# Side-chain changes in a minibinder against a LacI/GalR-like sensor domain

The binder covered a largely hydrophobic surface of helices, exposed strand edges and loops on the Transcriptional regulator LacI/GalR-like sensor domain-containing protein from Lentibacillus salicampi. All structures and binding effects described here were computed, and only experiments could confirm them.

Target sequence: MISRLFDYIDSGHEAMGNFCTKSEKLPTATFAVTDRLAIGAMSYLKEHGIKVPNNMAIAGIGNSEISQYLDPPLTTIDYKNEEAGTEAAKKILSVIHEKNSNKKIVLDYGLIIRDSV

Starting binder (93 residues): SASFRIEIITDGETRRIRLSPPMLAAMVQIAQRRFAGEEDGRIVIILPDDTIEATMERPDGAYKLTVEDEKGRWVFFIRPNSPNSVTISIRRE

Predicted starting complex, target first:
């Protein structure tokens, strides 16, 4: 667990760095699929003088307890129920595999807007 | 409490999506806040073991997200229904 957690922060930092050093123009926004990845990305941006949100907006997922204490506080998605989030992902995958051209999946989510966007 | 609901519309083709429902939901809300008054924006999506580049267009009342990967080019039409709900349609191009 701890090793996996550290890897996500390091992975986010490395991914942001690779992108920023290889791109001539910064993206308008970065979306990290976990708050931990977003933390790593924000760390890279802070080290290199790139301001959030002014130069780049950042959002994560998970509404971890630390997200509200980051600088700036991190915009993220709160599932309110981890089981519901897992089941929603399974439903999307099953619908995609069904080869039905008119199926729709409506997504409801809890967005926590903070200063990182 | 919040609930999760995703709409996926195909044009008669099966599509395996690498973007998770939370990512798609967040992209709509970021677009609603970030691209107001702007025409288009580049978005980078960071996954644990991958990075995806996308372009978001700002059509009236809806957003068009174009994602290109090694398997093709995909277009997502994203319509906000309410503060906590979006409709997503997927089309291969």
């Amino acid at each position: 667990m701890i090793s996996r957690l550290f890897d996500y922060i390091d992975s986010g930092h490395e991914a942001m760095g690779n992108f920023c050093t290889k791109s001539e123009k910064l993206p308008t926004a970065t979306f990290a699929v976990t708050d931990r990845l977003a933390i790593g990305a924000m760390s890279y941006l802070k080290e290199h003088g790139i301001k959030v949100p002014n130069n780049m907006a950042i959002a994560g997922i998970g509404n971890s307890e630390i997200s509200q204490y980051l600088d700036p506080p991190l915009t993220t998605i709160d599932y309110k129920n981890e089981e519901a989030g897992t089941e929603a992902a399974k439903k999307i995958l099953s619908v995609i595999h069904e080869k039905n051209s008119n199926k729709k999946i409506v997504l409801d989510y809890g967005l926590i807007i903070r200063d990182s966007v | 409490s919040a609930s999760f609901r995703i709409e996926i519309i195909t044009d008669g083709e099966t599509r395996r999506i690498r973007l998770s429902p939370p990512m798609l939901a967040a992209m709509v809300q970021i677009a609603q806040r970030r691209f107001a008054g702007e025409e288009d924006g580049r978005i980078v999506i960071i996954l644990p073991d991958d990075t995806i580049e996308a372009t978001m267009e700002r059509p009236d009342g809806a957003y068009k997200l174009t994602v290109e990967d090694e398997k093709g080019r995909w277009v997502f039409f994203i319509r906000p229904n309410s503060p906590n709900s979006v409709t997503i349609s997927i089309r291969r191009e």

The binder's first strand paired with target residues 28 to 33, its third helix lay against target F31, I77, Y79 and Y109, and its N-terminal segment ran along target residues 104 to 109. Each mutant was made from the template, meaning the best design so far, and compared with it.

## R to K at position 42, P to F at position 48

Binder R42, in the first strand, hydrogen-bonded to the backbones of target K25 and T28 and lay against P27. Binder P48, just past that strand, nestled among target Y8, V33 and L37. The mutant was a poorer predicted binder. No reliable complex emerged, so neither change could be singled out, although phenylalanine may have been too bulky for the proline's site.

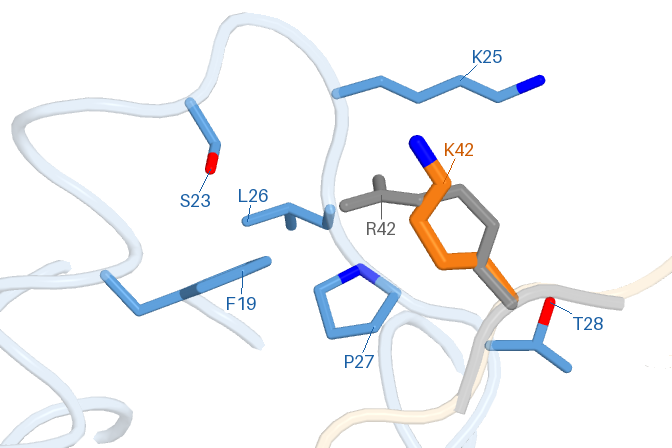
R to K at position 42 near target K25, P27 and T28, with the old side chain gray, the new one orange and target residues blue. In every panel, a dashed line is a polar contact in that particular model; the text goes by what most predictions agree on, which may be fewer bonds.

## M to L at position 23, R to L at position 33, R to Q at position 42

In the binder's third helix, M23 touched target F31 and V33, and R33 touched I113 and V117. Binder R42 reached the backbone of target K25. Predicted binding was about the same, and the template was retained. L23 exchanged target V33 for I61, L33 only grazed I113, and Q42 lost the K25 bond but kept its backbone pairing with T28. Neither arginine appeared essential.

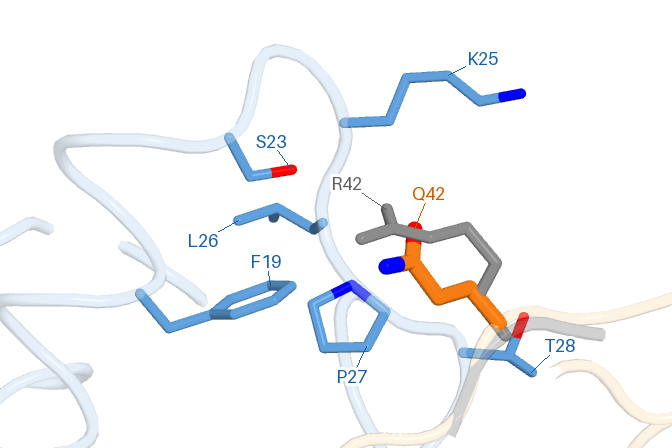
R to Q at position 42 beside target K25, P27 and T28.

## S to R at position 3, I to S at position 6

In the binder's first helix, S3 brushed target Y109, while I6 shared a backbone hydrogen bond with V106 and rested on L107. Together the changes were predicted to improve binding, and both entered the template. R3 formed a salt bridge with target D108. S6 made only light contacts, and binder P22 now reached target L107. The charge pair or the room left by the smaller serine could have contributed.

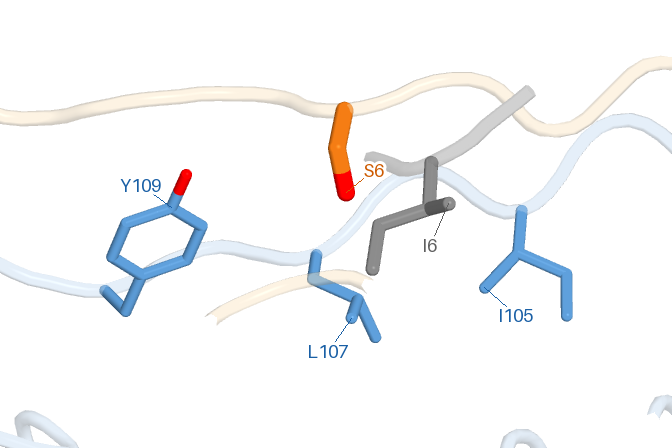
I to S at position 6 near target I105, L107 and Y109, with the old binder overlaid on the new pose.

## R to E at position 42, L to K at position 47

Binder R42 engaged target K25, P27, T28 and A29, and its strand neighbor L47 lay on V33. This mutant ranked far lower. E42 kept only the backbone bond to target T28, K47 still touched V33, and the distant salt bridge to D108 disappeared. Since glutamine had been tolerated at 42, the cost may have come from a negative charge there or from placing lysine against a hydrophobic residue.

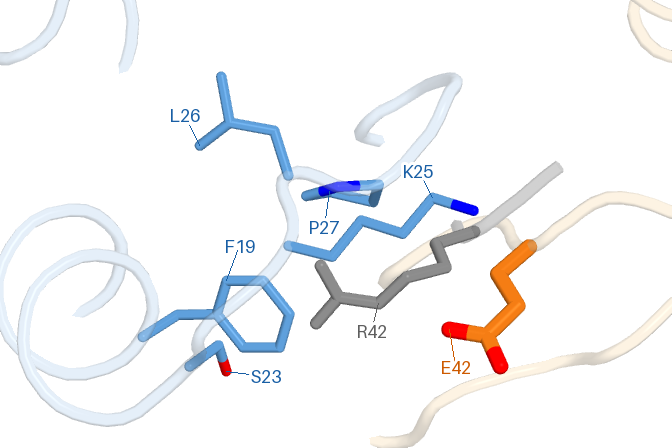
R to E at position 42 beside target K25, L26 and P27.

## I to D at position 8, I to M at position 9, P to K at position 48

Binder loop residue I8 paired with the backbone of target K104 and touched I105, while I9 skimmed N102 and K103. Binder P48 sat among target Y8, V33 and L37. The mutant was predicted to bind worse. The pose moved, D8 and M9 made no lasting contact, and K48 retained only target Y8. Charged side chains probably suited these two nonpolar sites poorly.

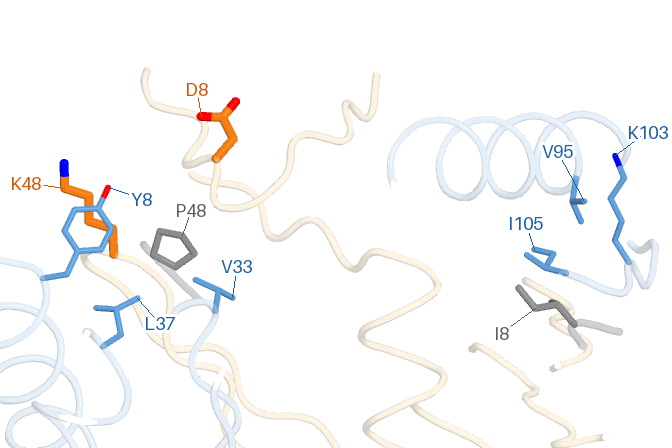
P to K at position 48 and I to D at position 8, with target Y8, V33, L37 and I105.

## F to I at position 4, R to P at position 15, V to L at position 44

Binder F4 contacted target Y109 and L111, and R15, in the second helix, grazed I96. Binder V44 lay on target F19 and P27 while pairing with the backbones of A29 and F31. The combination was predicted to be harmless but was not carried forward. I4 preserved the phenylalanine's contacts, P15 made none, and L44 additionally reached target M16 and T30. The extra packing brought no net gain here.

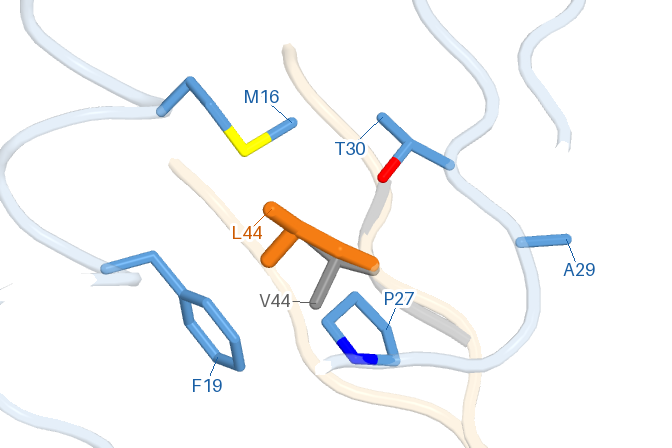
V to L at position 44 among target M16, F19, P27 and T30.

## T to P at position 10, V to Y at position 44

Binder T10, in a loop, hydrogen-bonded to the backbone of target S101, and V44 rested on F19 and P27. The pair was predicted to impair binding. P10 touched target S101 without the hydrogen bond, while Y44 kept the valine's contacts and added T30. The lost hydroxyl, a stiffer loop or crowding by the tyrosine might explain the decline.

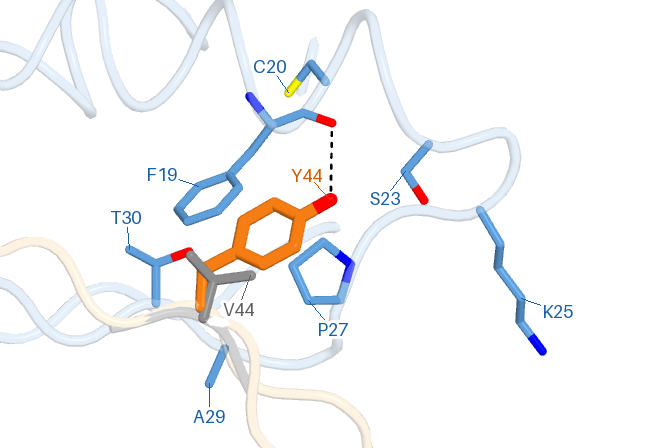
V to Y at position 44 near target F19, P27 and T30.

## S to L at position 6, M to L at position 23

Binder S6 lightly touched target I105, V106, L107 and Y109, and M23 lay against F31, V33 and I61. The mutant ranked lower. L6 only brushed target I105, which binder I8 no longer packed against, and L23 lost V33. Leucine at 23 had been tolerated in an earlier combination, so the added bulk at 6 was the likelier cause.

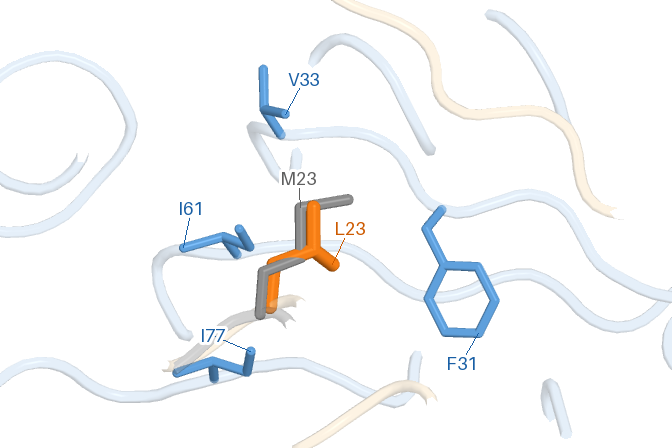
M to L at position 23 near target F31, V33 and I61.

## R to D at position 15, M to D at position 23, I to K at position 46

Binder R15 was at the margin near target I96, whereas M23 covered F31, V33 and I61. Binder I46 fitted among target A15, T30, A32 and L37 and paired with the backbones of F31 and V33. The result was a much poorer predicted binder, for which no dependable pose was found. Burying charges at 23 and 46 would cost their hydration, a plausible reason for the loss.

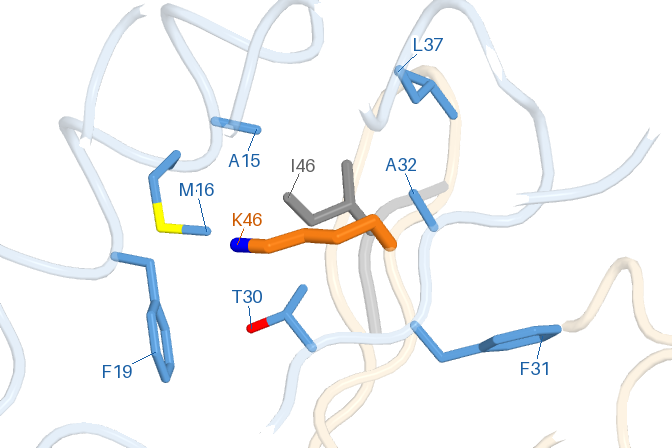
I to K at position 46 among target A15, T30, A32 and L37.

## R to H at position 3, I to V at position 30, P to M at position 48

Binder R3 formed the salt bridge to target D108, I30 in the third helix touched F31, L111 and V117, and P48 met Y8, V33 and L37. These changes were predicted to be harmful. In a shifted pose, H3 lacked the salt bridge, V30 lost target L111, and M48 kept only Y8. Lysine at 48 had lost the same neighbors, suggesting that the compact proline ring fitted better than long side chains.

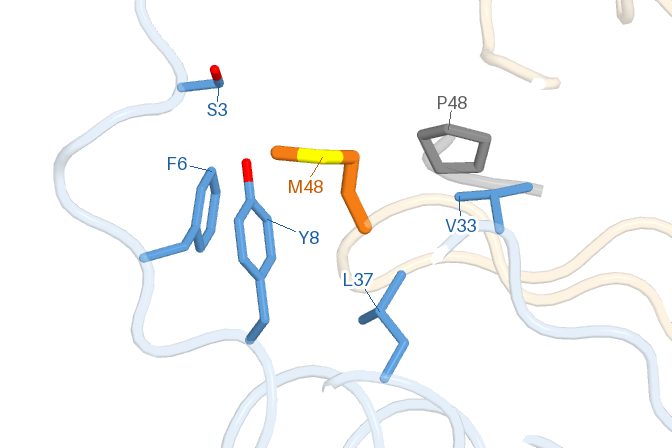
P to M at position 48 near target Y8, V33 and L37.

## S to N at position 6, P to G at position 21

Binder S6 skimmed the target around L107, and P21, in the third helix, pressed against I92 and L107. The mutant was predicted to bind worse. The binder moved and lost its salt bridge to target D108, N6 had no stable contact, and G21 only grazed L107. Glycine probably removed both the ring's packing surface and its rigidity, though asparagine may have shared the cost.

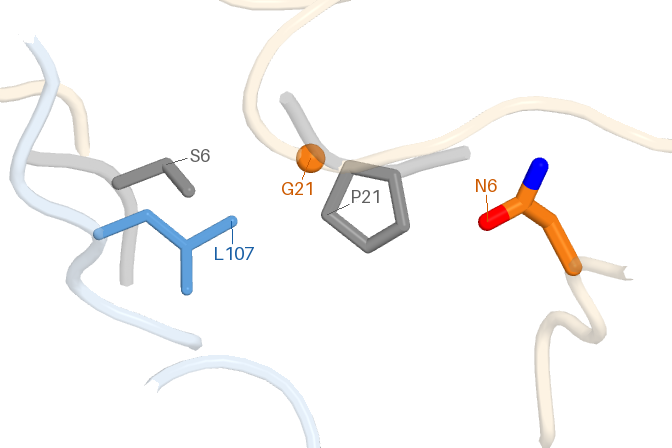
S to N at position 6 and P to G at position 21 near target L107, with the old binder overlaid on the new pose.

## A to I at position 2, F to R at position 4, R to L at position 16

Binder A2 paired with the backbone of target L111, and F4 engaged Y109 and L111. Binder R16, in the second helix, had no persistent partner. The mutant was a better predicted binder and became the template. The pose changed, leaving I2 and R4 without steady contacts and breaking the salt bridge to target D108. Instead, L16 settled on target I96, binder I17 on A89 and L93, and binder P21 on I105. This hydrophobic packing apparently outweighed the lost N-terminal contacts.

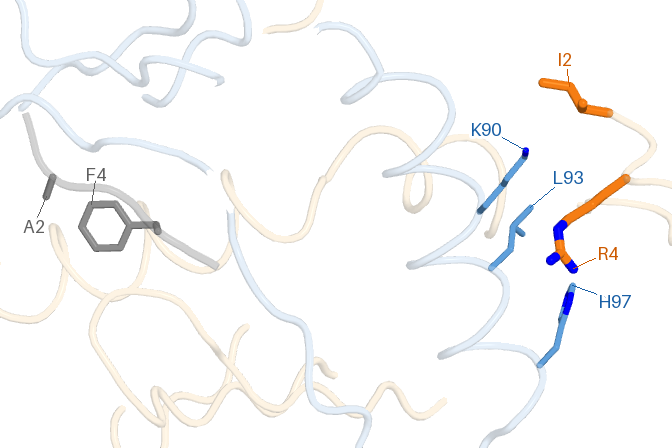
F to R at position 4 and A to I at position 2, with target K90, L93 and H97 and the old binder overlaid on the new pose.

## M to W at position 23, V to M at position 86, T to R at position 87

Binder M23 touched target V33 and I61. In the binder's fifth strand, V86 paired with the backbone of target I105 and lay on L107, while T87 touched N102. Binding was predicted to be much worse. W23 added target F31, but the pose shifted, M86 lost the strand pairing, and R87 came close to the positive K104. Disrupted pairing and charge repulsion were both plausible causes.

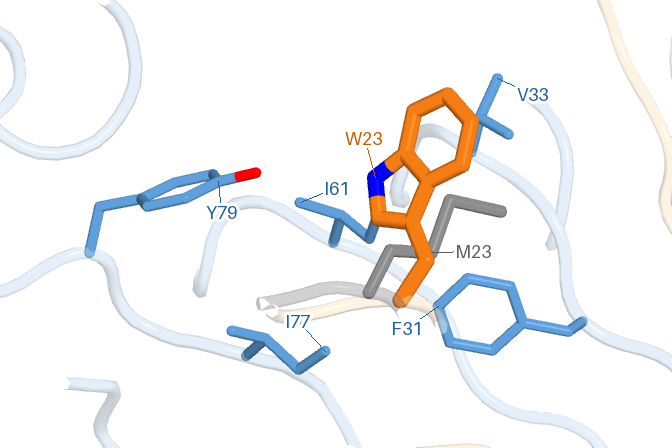
M to W at position 23 near target F31, V33 and I61.

## T to V at position 10, G to P at position 12, V to G at position 28

In this template, none of binder T10, G12 (second helix) or V28 (third helix) steadily touched the target. The mutant ranked far lower. V10 grazed target L93, P12 and G28 made no contact, and binder L16 lost target I96. Direct contacts explained little, but proline and glycine can destabilize helices and may have disturbed the binder's fold.

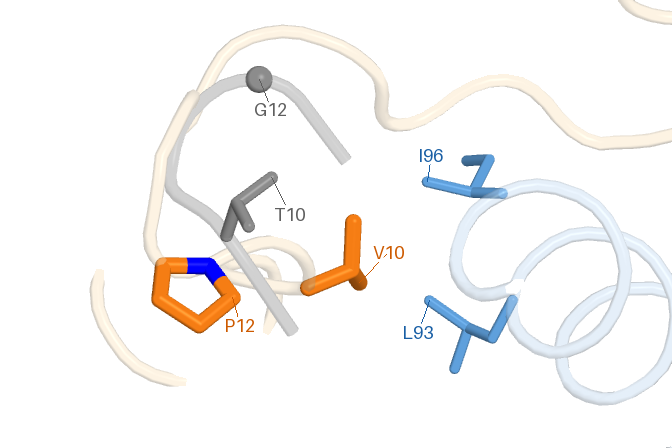
T to V at position 10 and G to P at position 12 near target L93 and I96, with the old binder overlaid on the new pose.

## T to V at position 10, Q to F at position 32, F to T at position 35

Binder T10 and Q32 had no lasting target contact, whereas F35, just after the third helix, rested on target T28. The changes were predicted to impair binding severely. None of the new residues held a contact, and the shifted binder lost packing on target A89, I96 and I105. Removing the aromatic ring may have mattered, but valine at 10 was common to this mutant and the previous one and was also suspect.

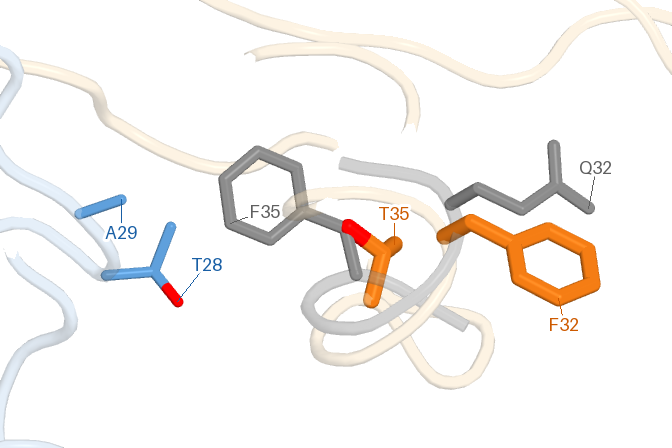
F to T at position 35 and Q to F at position 32 near target T28 and A29.

## G to Q at position 41, V to L at position 44, I to V at position 45

Along the binder's first strand, G41 brushed target T28, V44 lay on F19 and P27, and I45 skimmed F31 and V33. The set was predicted to be helpful and was adopted as the template. Q41 hydrogen-bonded to target T28, L44 added M16 and T30, and V45 remained peripheral. Leucine at 44 had brought no gain in another combination, so the new hydrogen bond may have been important, although it was not tested alone.

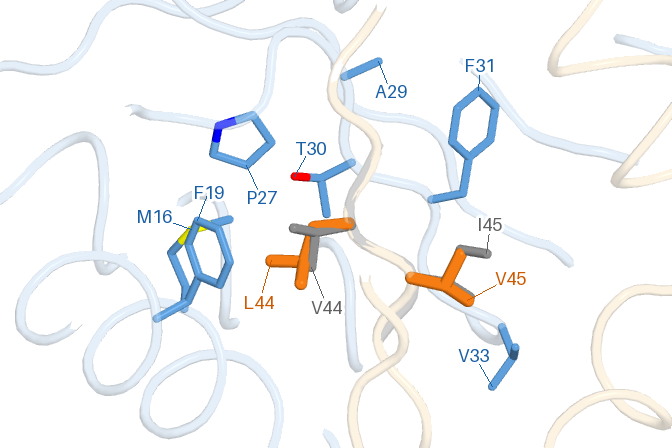
V to L at position 44 and I to V at position 45, with target M16, F19, T30, F31 and V33.

## I to V at position 8, V to A at position 86

Binder I8 now only grazed target H97, while V86 paired with the backbone of I105 and covered L107. The mutant was a far poorer predicted binder and was discarded. V8 had no steady contact, and A86 paired with target L107 instead, displacing binder N84. The strand had apparently slipped out of register, perhaps because alanine lacked valine's packing surface and strand preference.

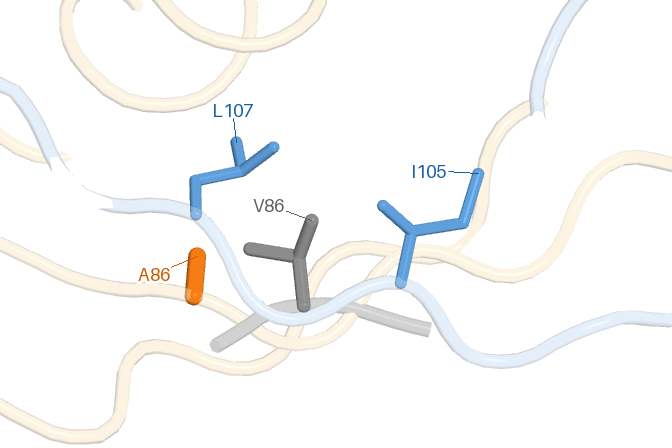
V to A at position 86 beside target I105 and L107.

## What the target wants from a binder

The best design combined the changes adopted at positions 3 and 6, at 2, 4 and 16, and at 41, 44 and 45. It was predicted to bind far better than the starting binder, with a confidently modelled interface.

Final binder: SIRRRSEIITDGETRLIRLSPPMLAAMVQIAQRRFAGEEDQRILVILPDDTIEATMERPDGAYKLTVEDEKGRWVFFIRPNSPNSVTISIRRE

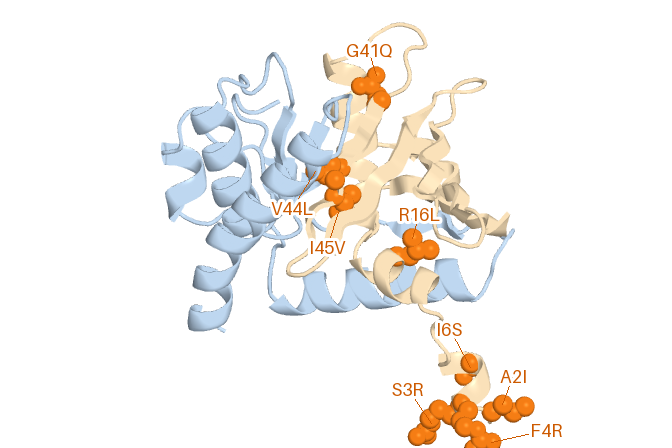
The whole final complex, with the target pale blue, the binder pale orange and side chains that differ from the start as orange spheres.

The predictions favored backbone pairing along two target strand edges, each supported by nonpolar side chains. Along target residues 28 to 33, this meant an aliphatic residue at binder 44 over target F19, isoleucine at 46 beside A15 and L37, and proline at 48 against Y8 and V33. Glutamine at binder 41 supplied a hydrogen bond to target T28. Along target residues 103 to 107, the preferred design kept valine at binder 86, where both a longer and a shorter side chain accompanied large predicted losses.

Between these edges, the models favored hydrophobic helix faces: binder L16 and I17 on target I96 and L93, binder P21 on I92 and I105, and binder M23 and I30 on F31. The N-terminal contacts, including the salt bridge to target D108, were dispensable in the final pose.

The predictions argued against charges at binder 23 and 46 to 48, a positive residue near target K104, new glycines or prolines at 12, 21 and 28, and replacement of binder T10. Because every mutant carried several changes, these preferences for individual positions remained inferences.